User: I'd like to work through a computed minibinder design one change at a time. What is the target, and where does the binder sit?
Target: MSINLALKYERPVRSSVYHAPNNKNYVVRDVPNISLLKSLGIRKNSQVYKKRTYRLGGPVLLVVDAREIALGKDIAEQIIVEEA
Starting binder: EEEEEEEEIEVTIEKNYSDKQIEKIVEKWPSGAIKIDNGKLTFFPPGAEIRRIAKESGKSPEEVVREWVEEQLEEEQ

This is the structural model for those sequences.
Amino acid sequence: MSINLALKYERPVRSSVYHAPNNKNYVVRDVPNISLLKSLGIRKNSQVYKKRTYRLGGPVLLVVDAREIALGKDIAEQIIVEEA
Amino acid sequence: EEEEEEEEIEVTIEKNYSDKQIEKIVEKWPSGAIKIDNGKLTFFPPGAEIRRIAKESGKSPEEVVREWVEEQLEEEQ
């Protein structure tokens, strides 16, 4: 049994916010250069809560600054997060 | 390395939607973003696509978004 595998489970995992587990808080680590994200307050080091991903390539539902934001898949896949 | 963006279109519909209506609209929203604030929706559609549809139909981008929303809510009767 590799000791390195045990340590892996304790480290923050980076993923796109689209693929990240639901019902968790995340910190944004990277964002695409899309102006609507600035208008929505989604930038590096923003804290977001992911509620869900909708079925069949649907949007991701987040909470940012106590407001719900739905982001289409193409945008959400470009946002990289870590568990807060 | 200049910022590459199209002019963003923001559409706010002057109507409060129920949670059920919002679910219908969001689940069918194809791209871009929606801000949901106490039942009020602000839409950030994909600018290039919306401008193309608006030009082809002779409508404003706002009208395109409003008509799309109304169509989604009607289909769920």
């Amino acid at each position: 049994m590799s000791i390195n595998l045990a340590l892996k489970y304790e480290r923050p995992v980076r993923s796109s916010v689209y693929h990240a587990p639901n019902n968790k808080n995340y910190v944004v680590r990277d964002v695409p250069n899309i102006s609507l994200l600035k208008s929505l307050g989604i930038r590096k080091n923003s804290q977001v809560y992911k509620k869900r991903t909708y079925r069949l390539g649907g949007p991701v539902l987040l909470v940012v600054d106590a407001r719900e934001i739905a982001l289409g898949k193409d945008i959400a896949e470009q946002i990289i997060v870590e568990e807060a | 390395e200049e910022e590459e963006e199209e002019e963003e279109i923001e559409v706010t519909i002057e109507k409060n939607y129920s949670d059920k209506q919002i679910e219908k609209i969001v689940e069918k929203w194809p791209s871009g973003a929606i801000k949901i604030d106490n039942g009020k929706l602000t839409f950030f559609p994909p600018g290039a696509e919306i401008r193309r549809i608006a030009k082809e139909s002779g409508k404003s981008p706002e009208e395109v978004v409003r008509e799309w929303v109304e169509e989604q809510l009607e289909e769920e009767q």

Advisor: The target is ferrous iron transport protein A from a Clostridia bacterium, or possibly one domain of it. FeoA proteins are small partners of the bacterial ferrous iron uptake system.

The site is a mostly greasy surface with charges around it. Target Leu36, Leu40 and Ile75 lie on helices, while Tyr54, Pro59, Leu61, Ile69, Ala70 and Leu71 lie on strands, near the charged Arg52, Arg67, Glu68 and Asp74. The binder has 77 residues. Its strand 2 runs along the target, with backbone hydrogen bonds from binder Ile34 to Ala70 and from Ile36 to Glu68. Its helix 1 covers Tyr54.

Everything here is computed: a structure prediction model's interface score, not a lab assay, decides how each variant is labelled.

User: Start with binder Ala33, on strand 2. Its small side chain only grazes target Leu36, Leu40, Ala70 and Leu71. Verdict on A33L?

Advisor: Detrimental, by a large predicted margin. The model no longer settles on a credible placement for Leu33, so no new contacts can be read. A plausible reason is size: leucine may be too bulky for a spot that alanine fills.

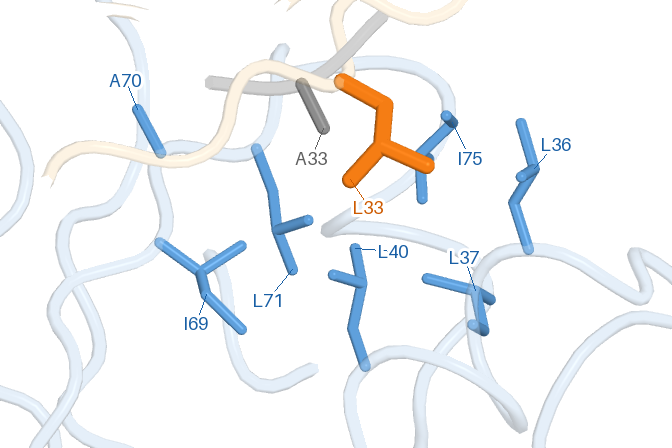
A33L beside target Leu36, Leu37, Leu40, Ile69, Ala70, Leu71 and Ile75, with the old side chain gray, the new one orange and the target's residues blue. Dashes in these pictures mark polar contacts in a single prediction; the text counts only contacts that most of the models share.

User: So the parent sequence still has Ala33. Take a smaller step there, joined to a second swap: Asp37, also on strand 2, forms a salt bridge with target Arg67. Should A33V/D37T go into the affinity-maturation round?

Advisor: No; the pair is predicted to undermine binding badly. Val33 does rest against target Leu36 and Leu71, but Thr37 holds no steady contact. Elsewhere, binder Glu23 loses its hydrogen bond to Tyr54, Glu27 leaves Tyr54, and Ser31 loses its hydrogen bond to Asp74. Added bulk at 33 may again be a problem, but the lost charge at 37 came with it, so the blame can't be divided.

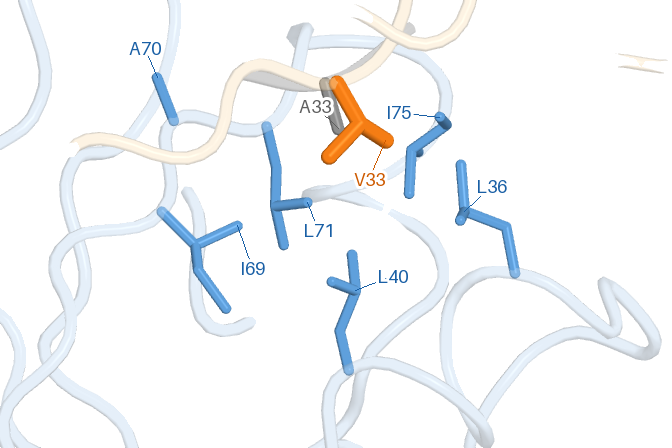
A33V beside target Leu36, Leu40, Ile69, Ala70, Leu71 and Ile75.

User: Keep the parent, then, and keep the negative charge at 37 but lengthen the side chain. Add a swap at Glu3, a loop residue that just brushes target Asn33. Say we engineered E3R/D37E into the binder. Gain, loss, or no real change in binding?

Advisor: No real change is predicted. Arg3 finds no steady partner on the target. Glu37 lies against Arg67, though the salt bridge is no longer seen. Keeping an acid beside a basic residue may be enough here.

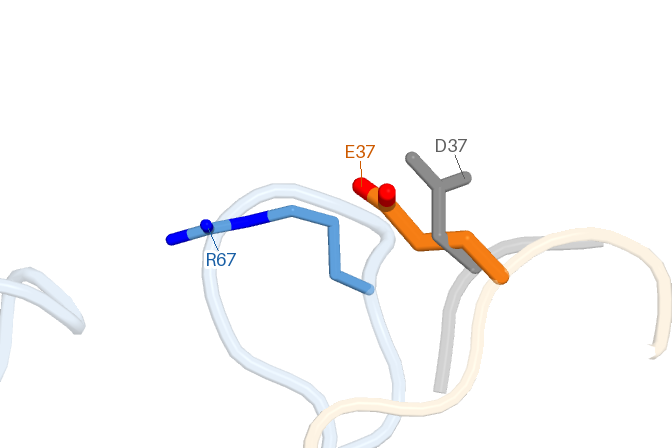
D37E beside target Arg67.

User: The parent is still the starting design. Its Phe44, on strand 3, sits against target Leu36 and Leu40. If F44Y went into the binder, would the complex with the target be more or less stable?

Advisor: About equally stable, by prediction. Tyr44 covers the same two leucines. The ring is probably what matters at this spot, and the added hydroxyl seems to be tolerated.

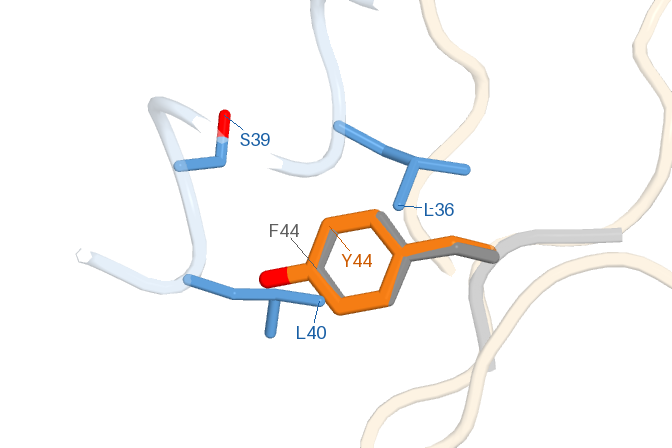
F44Y beside target Leu36, Ser39 and Leu40.

User: Back to strand 2 of the same parent. Ile34 makes a backbone hydrogen bond with target Ala70, and Asp37 has its salt bridge with Arg67. Is complex formation with the target favoured or disfavoured by I34V/D37F?

Advisor: Disfavoured, the model predicts, by a plain margin. Val34 keeps the backbone bond, as expected when only the side chain changes. Phe37 lies against Arg67 without a charge to offer it, and binder Val26 loses its contact with Ala70. Either swap could be responsible, and these contacts don't settle which.

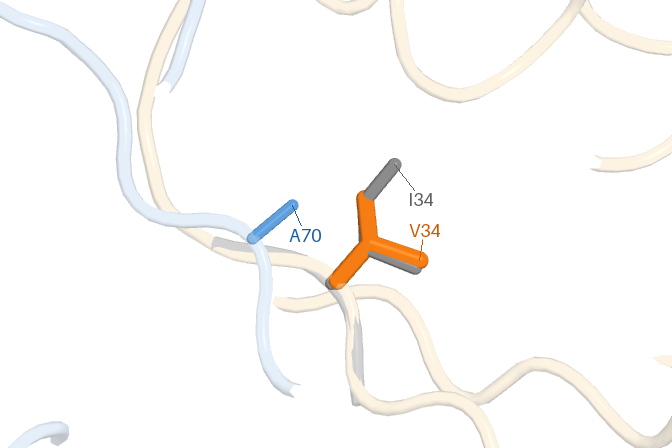
I34V beside target Ala70.

User: The parent stands, with Ala33 grazing the Leu36, Leu40, Ala70 and Leu71 patch and Phe44 against Leu36 and Leu40. Perhaps a larger residue at 33 needs a different neighbour. Verdict on A33L/F44I?

Advisor: Detrimental, again by a large predicted margin. Neither Leu33 nor Ile44 gets a credible placement, so there are no contacts to interpret. Leu33 fared just as badly alone, and isoleucine at 44 evidently doesn't rescue it. What F44I would do by itself remains unknown.

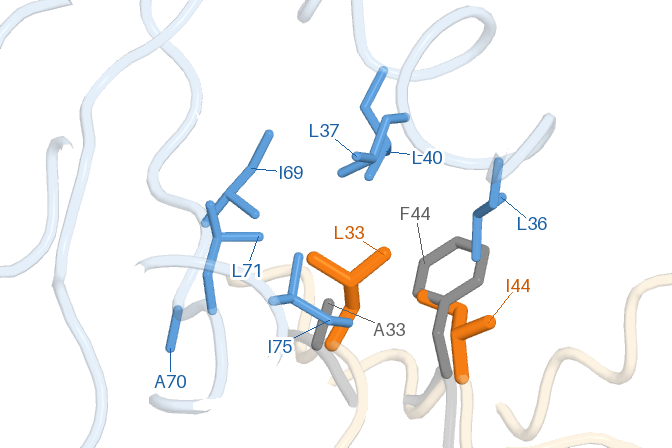
A33L together with F44I, beside target Leu36, Leu37, Leu40, Ile69, Ala70, Leu71 and Ile75.

User: Then the parent is still unchanged. Glu8, in the loop before helix 1, lays its charged side chain against target Leu36. Should E8F go into the affinity-maturation round?

Advisor: Yes; it is predicted to boost binding clearly, and E8F joins the parent sequence. Phe8 now touches target Ile34, Leu36 and Ile75. Binder Val26 gives up its contact with Ala70, but the balance is still favourable. The likely reason is polarity: an aromatic ring suits this greasy patch better than a carboxylate.

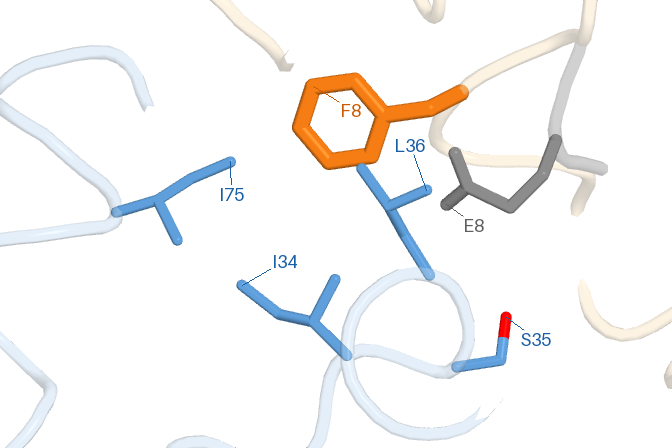
E8F beside target Ile34, Ser35, Leu36 and Ile75.

User: With Phe8 in the parent, look at Lys35 on strand 2. It rests on target Ile69, but its positive charge is close to that of Arg67. Asn16, in a loop, has no steady target contact. Say we engineered N16K/K35L into the binder. Gain, loss, or no real change in binding?

Advisor: A clear gain is predicted, so both swaps are carried forward alongside E8F. Leu35 lies against Arg67 and Ile69, while Lys16 still touches nothing steadily. Removing a like charge beside Arg67 is a reasonable explanation, but the two swaps came together and the gain can't be assigned for certain.

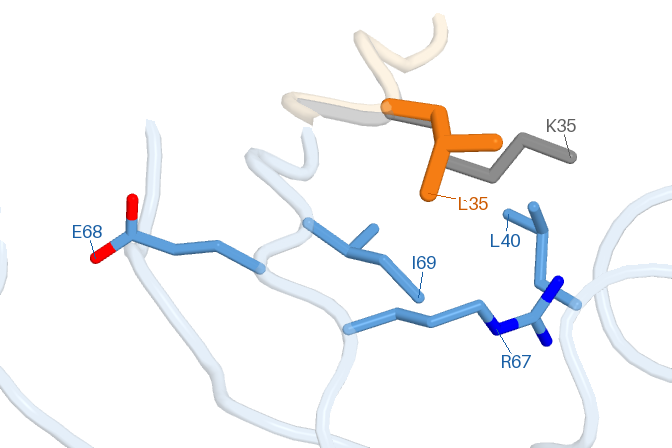
K35L beside target Leu40, Arg67, Glu68 and Ile69.

User: The parent now carries E8F, N16K and K35L. Glu2 is near the start of the chain and Lys55 is on helix 2, and neither holds a steady target contact. If E2N/K55R went into the binder, would the complex be more or less stable?

Advisor: About equally stable, the prediction says. Asn2 and Arg55 don't contact the target steadily either. Positions this far from the interface would be expected to matter little.

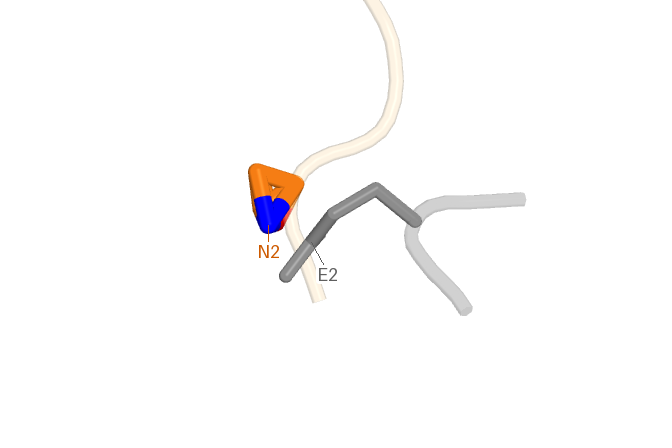
E2N, with no target residue close enough to be drawn.

User: The parent keeps its three swaps. Val26, on helix 1, now touches only target Tyr54. Is complex formation favoured or disfavoured by V26I?

Advisor: Neither; predicted formation is essentially unaffected. Ile26 touches Tyr54 and also reaches Pro59 and Ala70, yet the extra contacts bring no visible benefit. Both side chains are greasy and similar in size, which may be why they score alike.

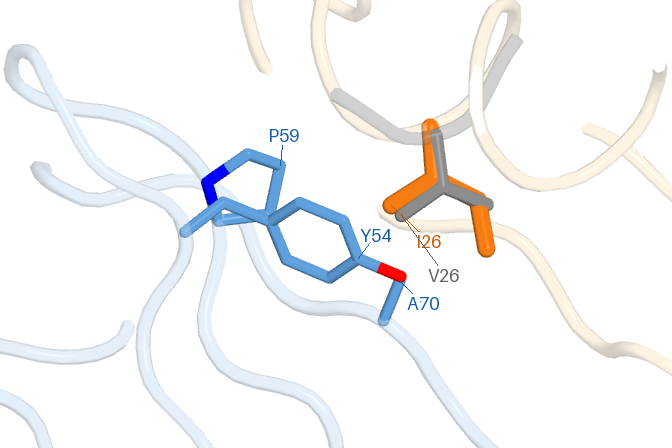
V26I beside target Tyr54, Pro59 and Ala70.

User: So Val26 stays. Ile36, on strand 2, makes a backbone hydrogen bond with target Glu68 and lays its side chain against the same residue. An arginine could answer that negative charge. Verdict on I36R?

Advisor: Detrimental, plainly so in the prediction. Arg36 keeps the backbone bond and does form a salt bridge with Glu68. Even so, the variant falls behind, perhaps because giving up a greasy side chain costs more here than the new charge pair returns.

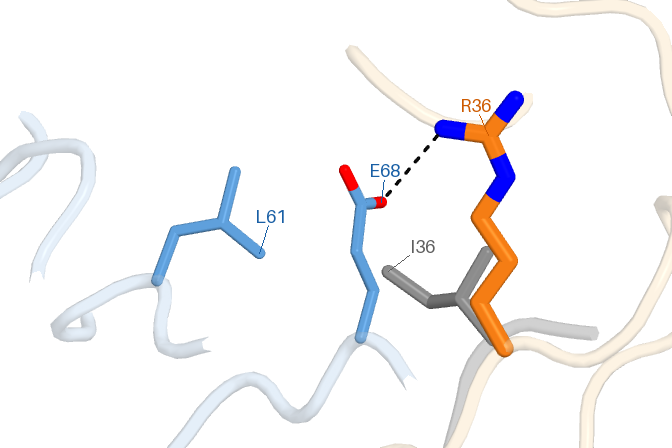
I36R beside target Leu61 and Glu68.

User: Ile36 stays in the parent. Glu3, in the leading loop, no longer holds any steady contact with the target. Should E3S go into the affinity-maturation round?

Advisor: Optional; predicted binding seems unaffected. Ser3 has no steady target contact either, so the swap trades one uninvolved side chain for another.

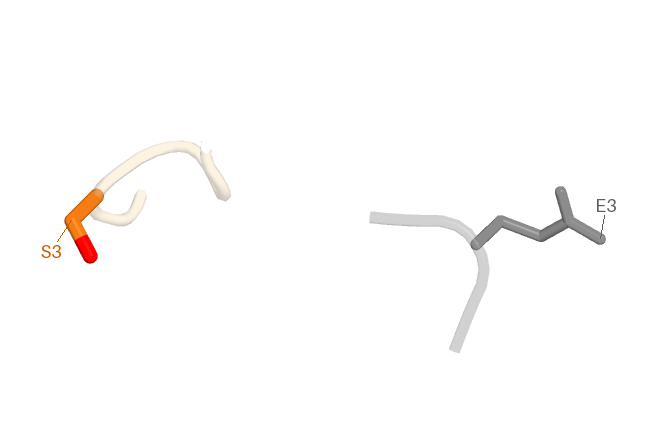
E3S, with the old binder laid onto the new pose and no target residue close enough to be drawn.

User: The parent is unchanged. D37E was tried earlier with E3R; now it can be seen alone. In this parent, Asp37 no longer holds a steady contact with Arg67. Say we engineered D37E into the binder. Gain, loss, or no real change in binding?

Advisor: No real change, by prediction. Glu37 only skims Arg67. The two acids carry the same charge and differ by little in length, so a similar result is unsurprising.

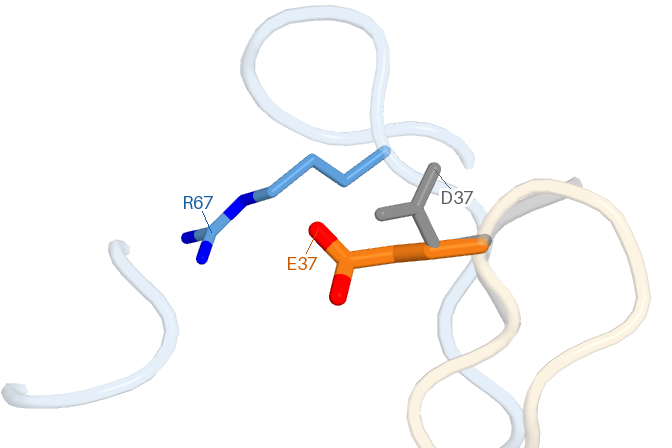
D37E beside target Arg67.

User: Asp37 stays, then. Glu23, on helix 1, does several jobs: a salt bridge with target Arg52, a hydrogen bond to Tyr54, and packing against Tyr54 as well. If E23L went into the binder, would the complex be more or less stable?

Advisor: Less stable, by a plain predicted margin. Leu23 still lies against Tyr54, but the salt bridge and the hydrogen bond are gone. Leucine has neither the charge nor the polar group to replace them, which probably explains the loss.

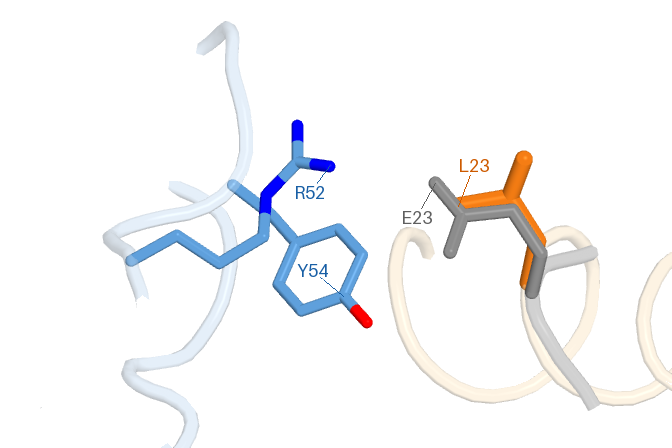
E23L beside target Arg52 and Tyr54.

User: Glu23 remains in the parent. E2N came up before with K55R, so try it by itself at a residue with no steady target contact. Is complex formation favoured or disfavoured by E2N?

Advisor: Neither; the model expects no real effect. Asn2 is as detached from the target as Glu2, in line with the earlier pair.

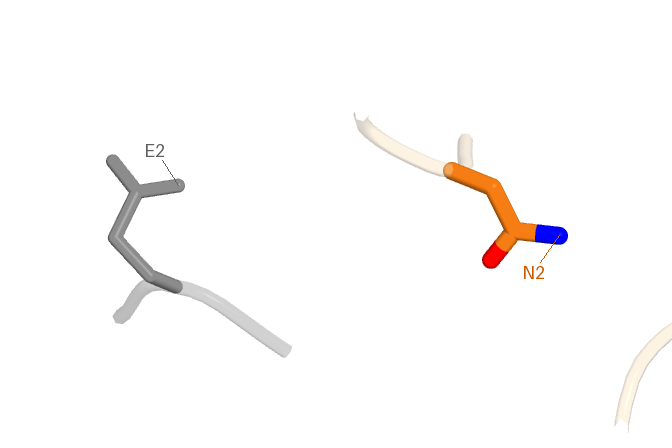
E2N, with the old binder laid onto the new pose and no target residue close enough to be drawn.

User: Now revisit the loop position 8 in the parent, where Phe8 touches target Ile34, Leu36 and Ile75. Valine is also greasy, but smaller. Verdict on F8V?

Advisor: Detrimental, with a plain predicted drop. Val8 touches target Ser35 and Leu36 but no longer Ile34 or Ile75. Being greasy is apparently not enough at this position; the size of the phenylalanine ring seems to count as well.

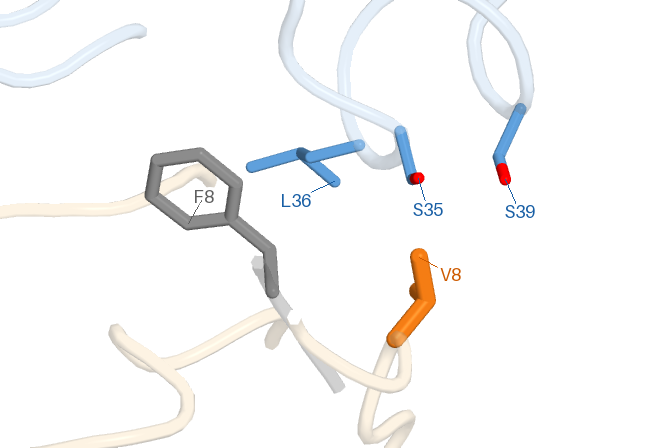
F8V beside target Ser35, Leu36 and Ser39, with the old binder laid onto the new pose.

User: Phe8 stays. Ser57, on helix 2, has no steady target contact. Should S57L go into the affinity-maturation round?

Advisor: Optional; binding is predicted to stay about the same. Leu57 doesn't reach the target either. A greasy side chain presumably helps only where it has a surface to cover.

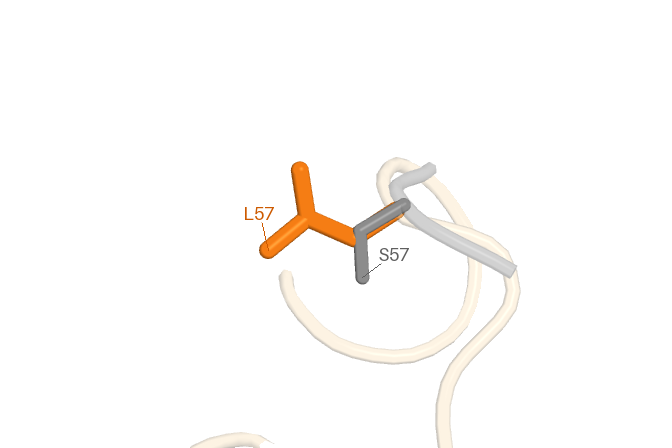
S57L, with no target residue close enough to be drawn.

User: The parent still has its three swaps. Glu27, on helix 1, lies against target Tyr54, and Glu2 touches nothing steadily. Say we engineered E2N/E27K into the binder. Gain, loss, or no real change in binding?

Advisor: No real change is predicted. Lys27 rests on Tyr54 much as Glu27 did, and E2N was already neutral alone. The sign of the charge at 27 seems to matter little, perhaps because either long side chain can lie against the tyrosine.

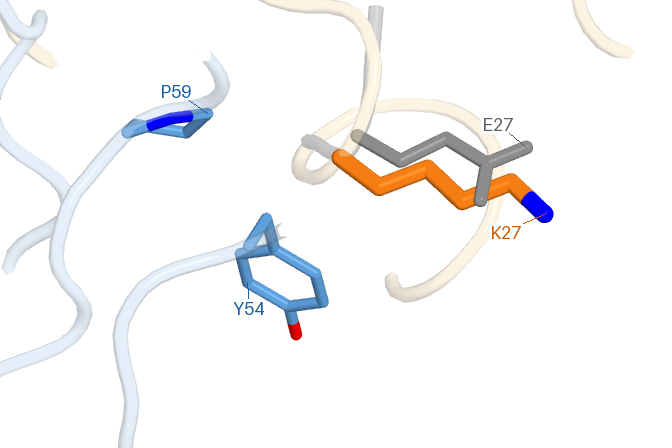
E27K beside target Tyr54 and Pro59.

User: Keep Glu27 in the parent for comparison. It touches Tyr54, and Leu35 on strand 2 covers target Arg67 and Ile69. If E27Y/L35R went into the binder, would the complex be more or less stable?

Advisor: Less stable, by a plain predicted margin. Tyr27 moves its contact from Tyr54 to target Arg55. Arg35 still covers Arg67 and Ile69 but puts a positive charge back beside Arg67. That repulsion may contribute, though the change at 27 could too.

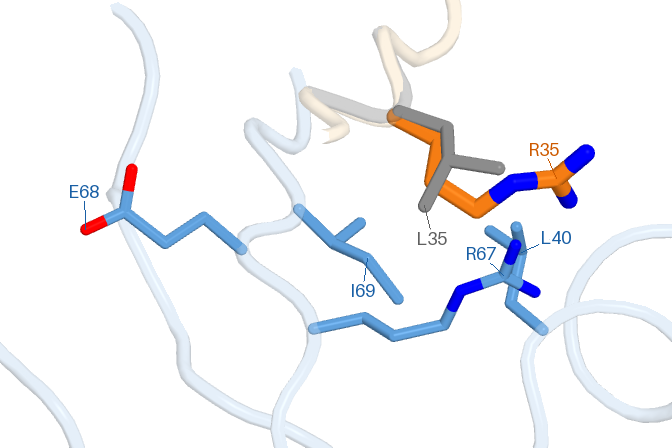
L35R beside target Leu40, Arg67, Glu68 and Ile69.

User: Which sequence does that leave on top?

Advisor: The parent carrying E8F, N16K and K35L is the overall best, predicted to be better than the starting design, with a confidently modelled interface.
Best design: EEEEEEEFIEVTIEKKYSDKQIEKIVEKWPSGAILIDNGKLTFFPPGAEIRRIAKESGKSPEEVVREWVEEQLEEEQ

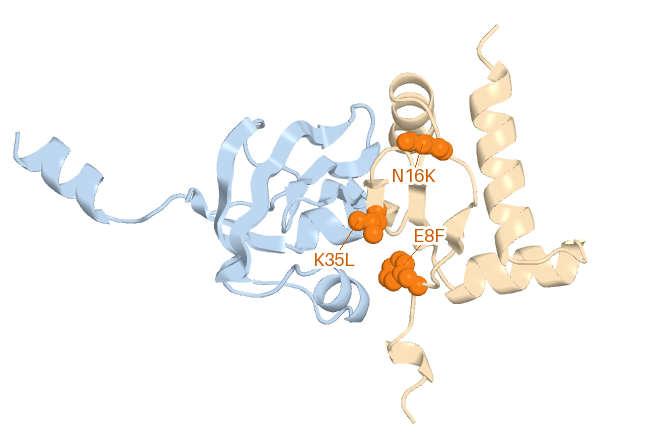
The whole final complex, with the target pale blue, the binder pale orange and the side chains that differ from the start shown as orange spheres.

User: What, then, does this target want from a binder?

Advisor: The predictions favour a large aromatic residue at binder position 8, over target Ile34, Leu36 and Ile75: phenylalanine outscores both glutamate and valine. They also favour an aromatic at 44 against Leu36 and Leu40, where phenylalanine and tyrosine score alike; isoleucine was seen only beside the damaging A33L.

On strand 2, keep position 33 small. Leucine does great harm there, and valine did too, though only in a pair. Position 36 favours isoleucine over arginine, even with a salt bridge to Glu68 on offer. Position 35 appears to prefer leucine to a positive charge near Arg67, but both tests there included a second swap. At 37, aspartate and glutamate are interchangeable; the threonine and phenylalanine variants did worse, each with another swap present. The I34V result is equally tangled, so it gives no firm rule.

On helix 1, keep glutamate at 23, where it can pair with Arg52 and hydrogen-bond to Tyr54. Valine or isoleucine serves at 26, and glutamate or lysine at 27.

Positions 2, 3, 55 and 57 have little predicted influence, so they offer freedom rather than affinity. What to avoid is bulk at 33, lost polar contacts at 23, and charge where the target offers a greasy surface. A new contact is no guarantee either: I36R gained a salt bridge and still lost ground.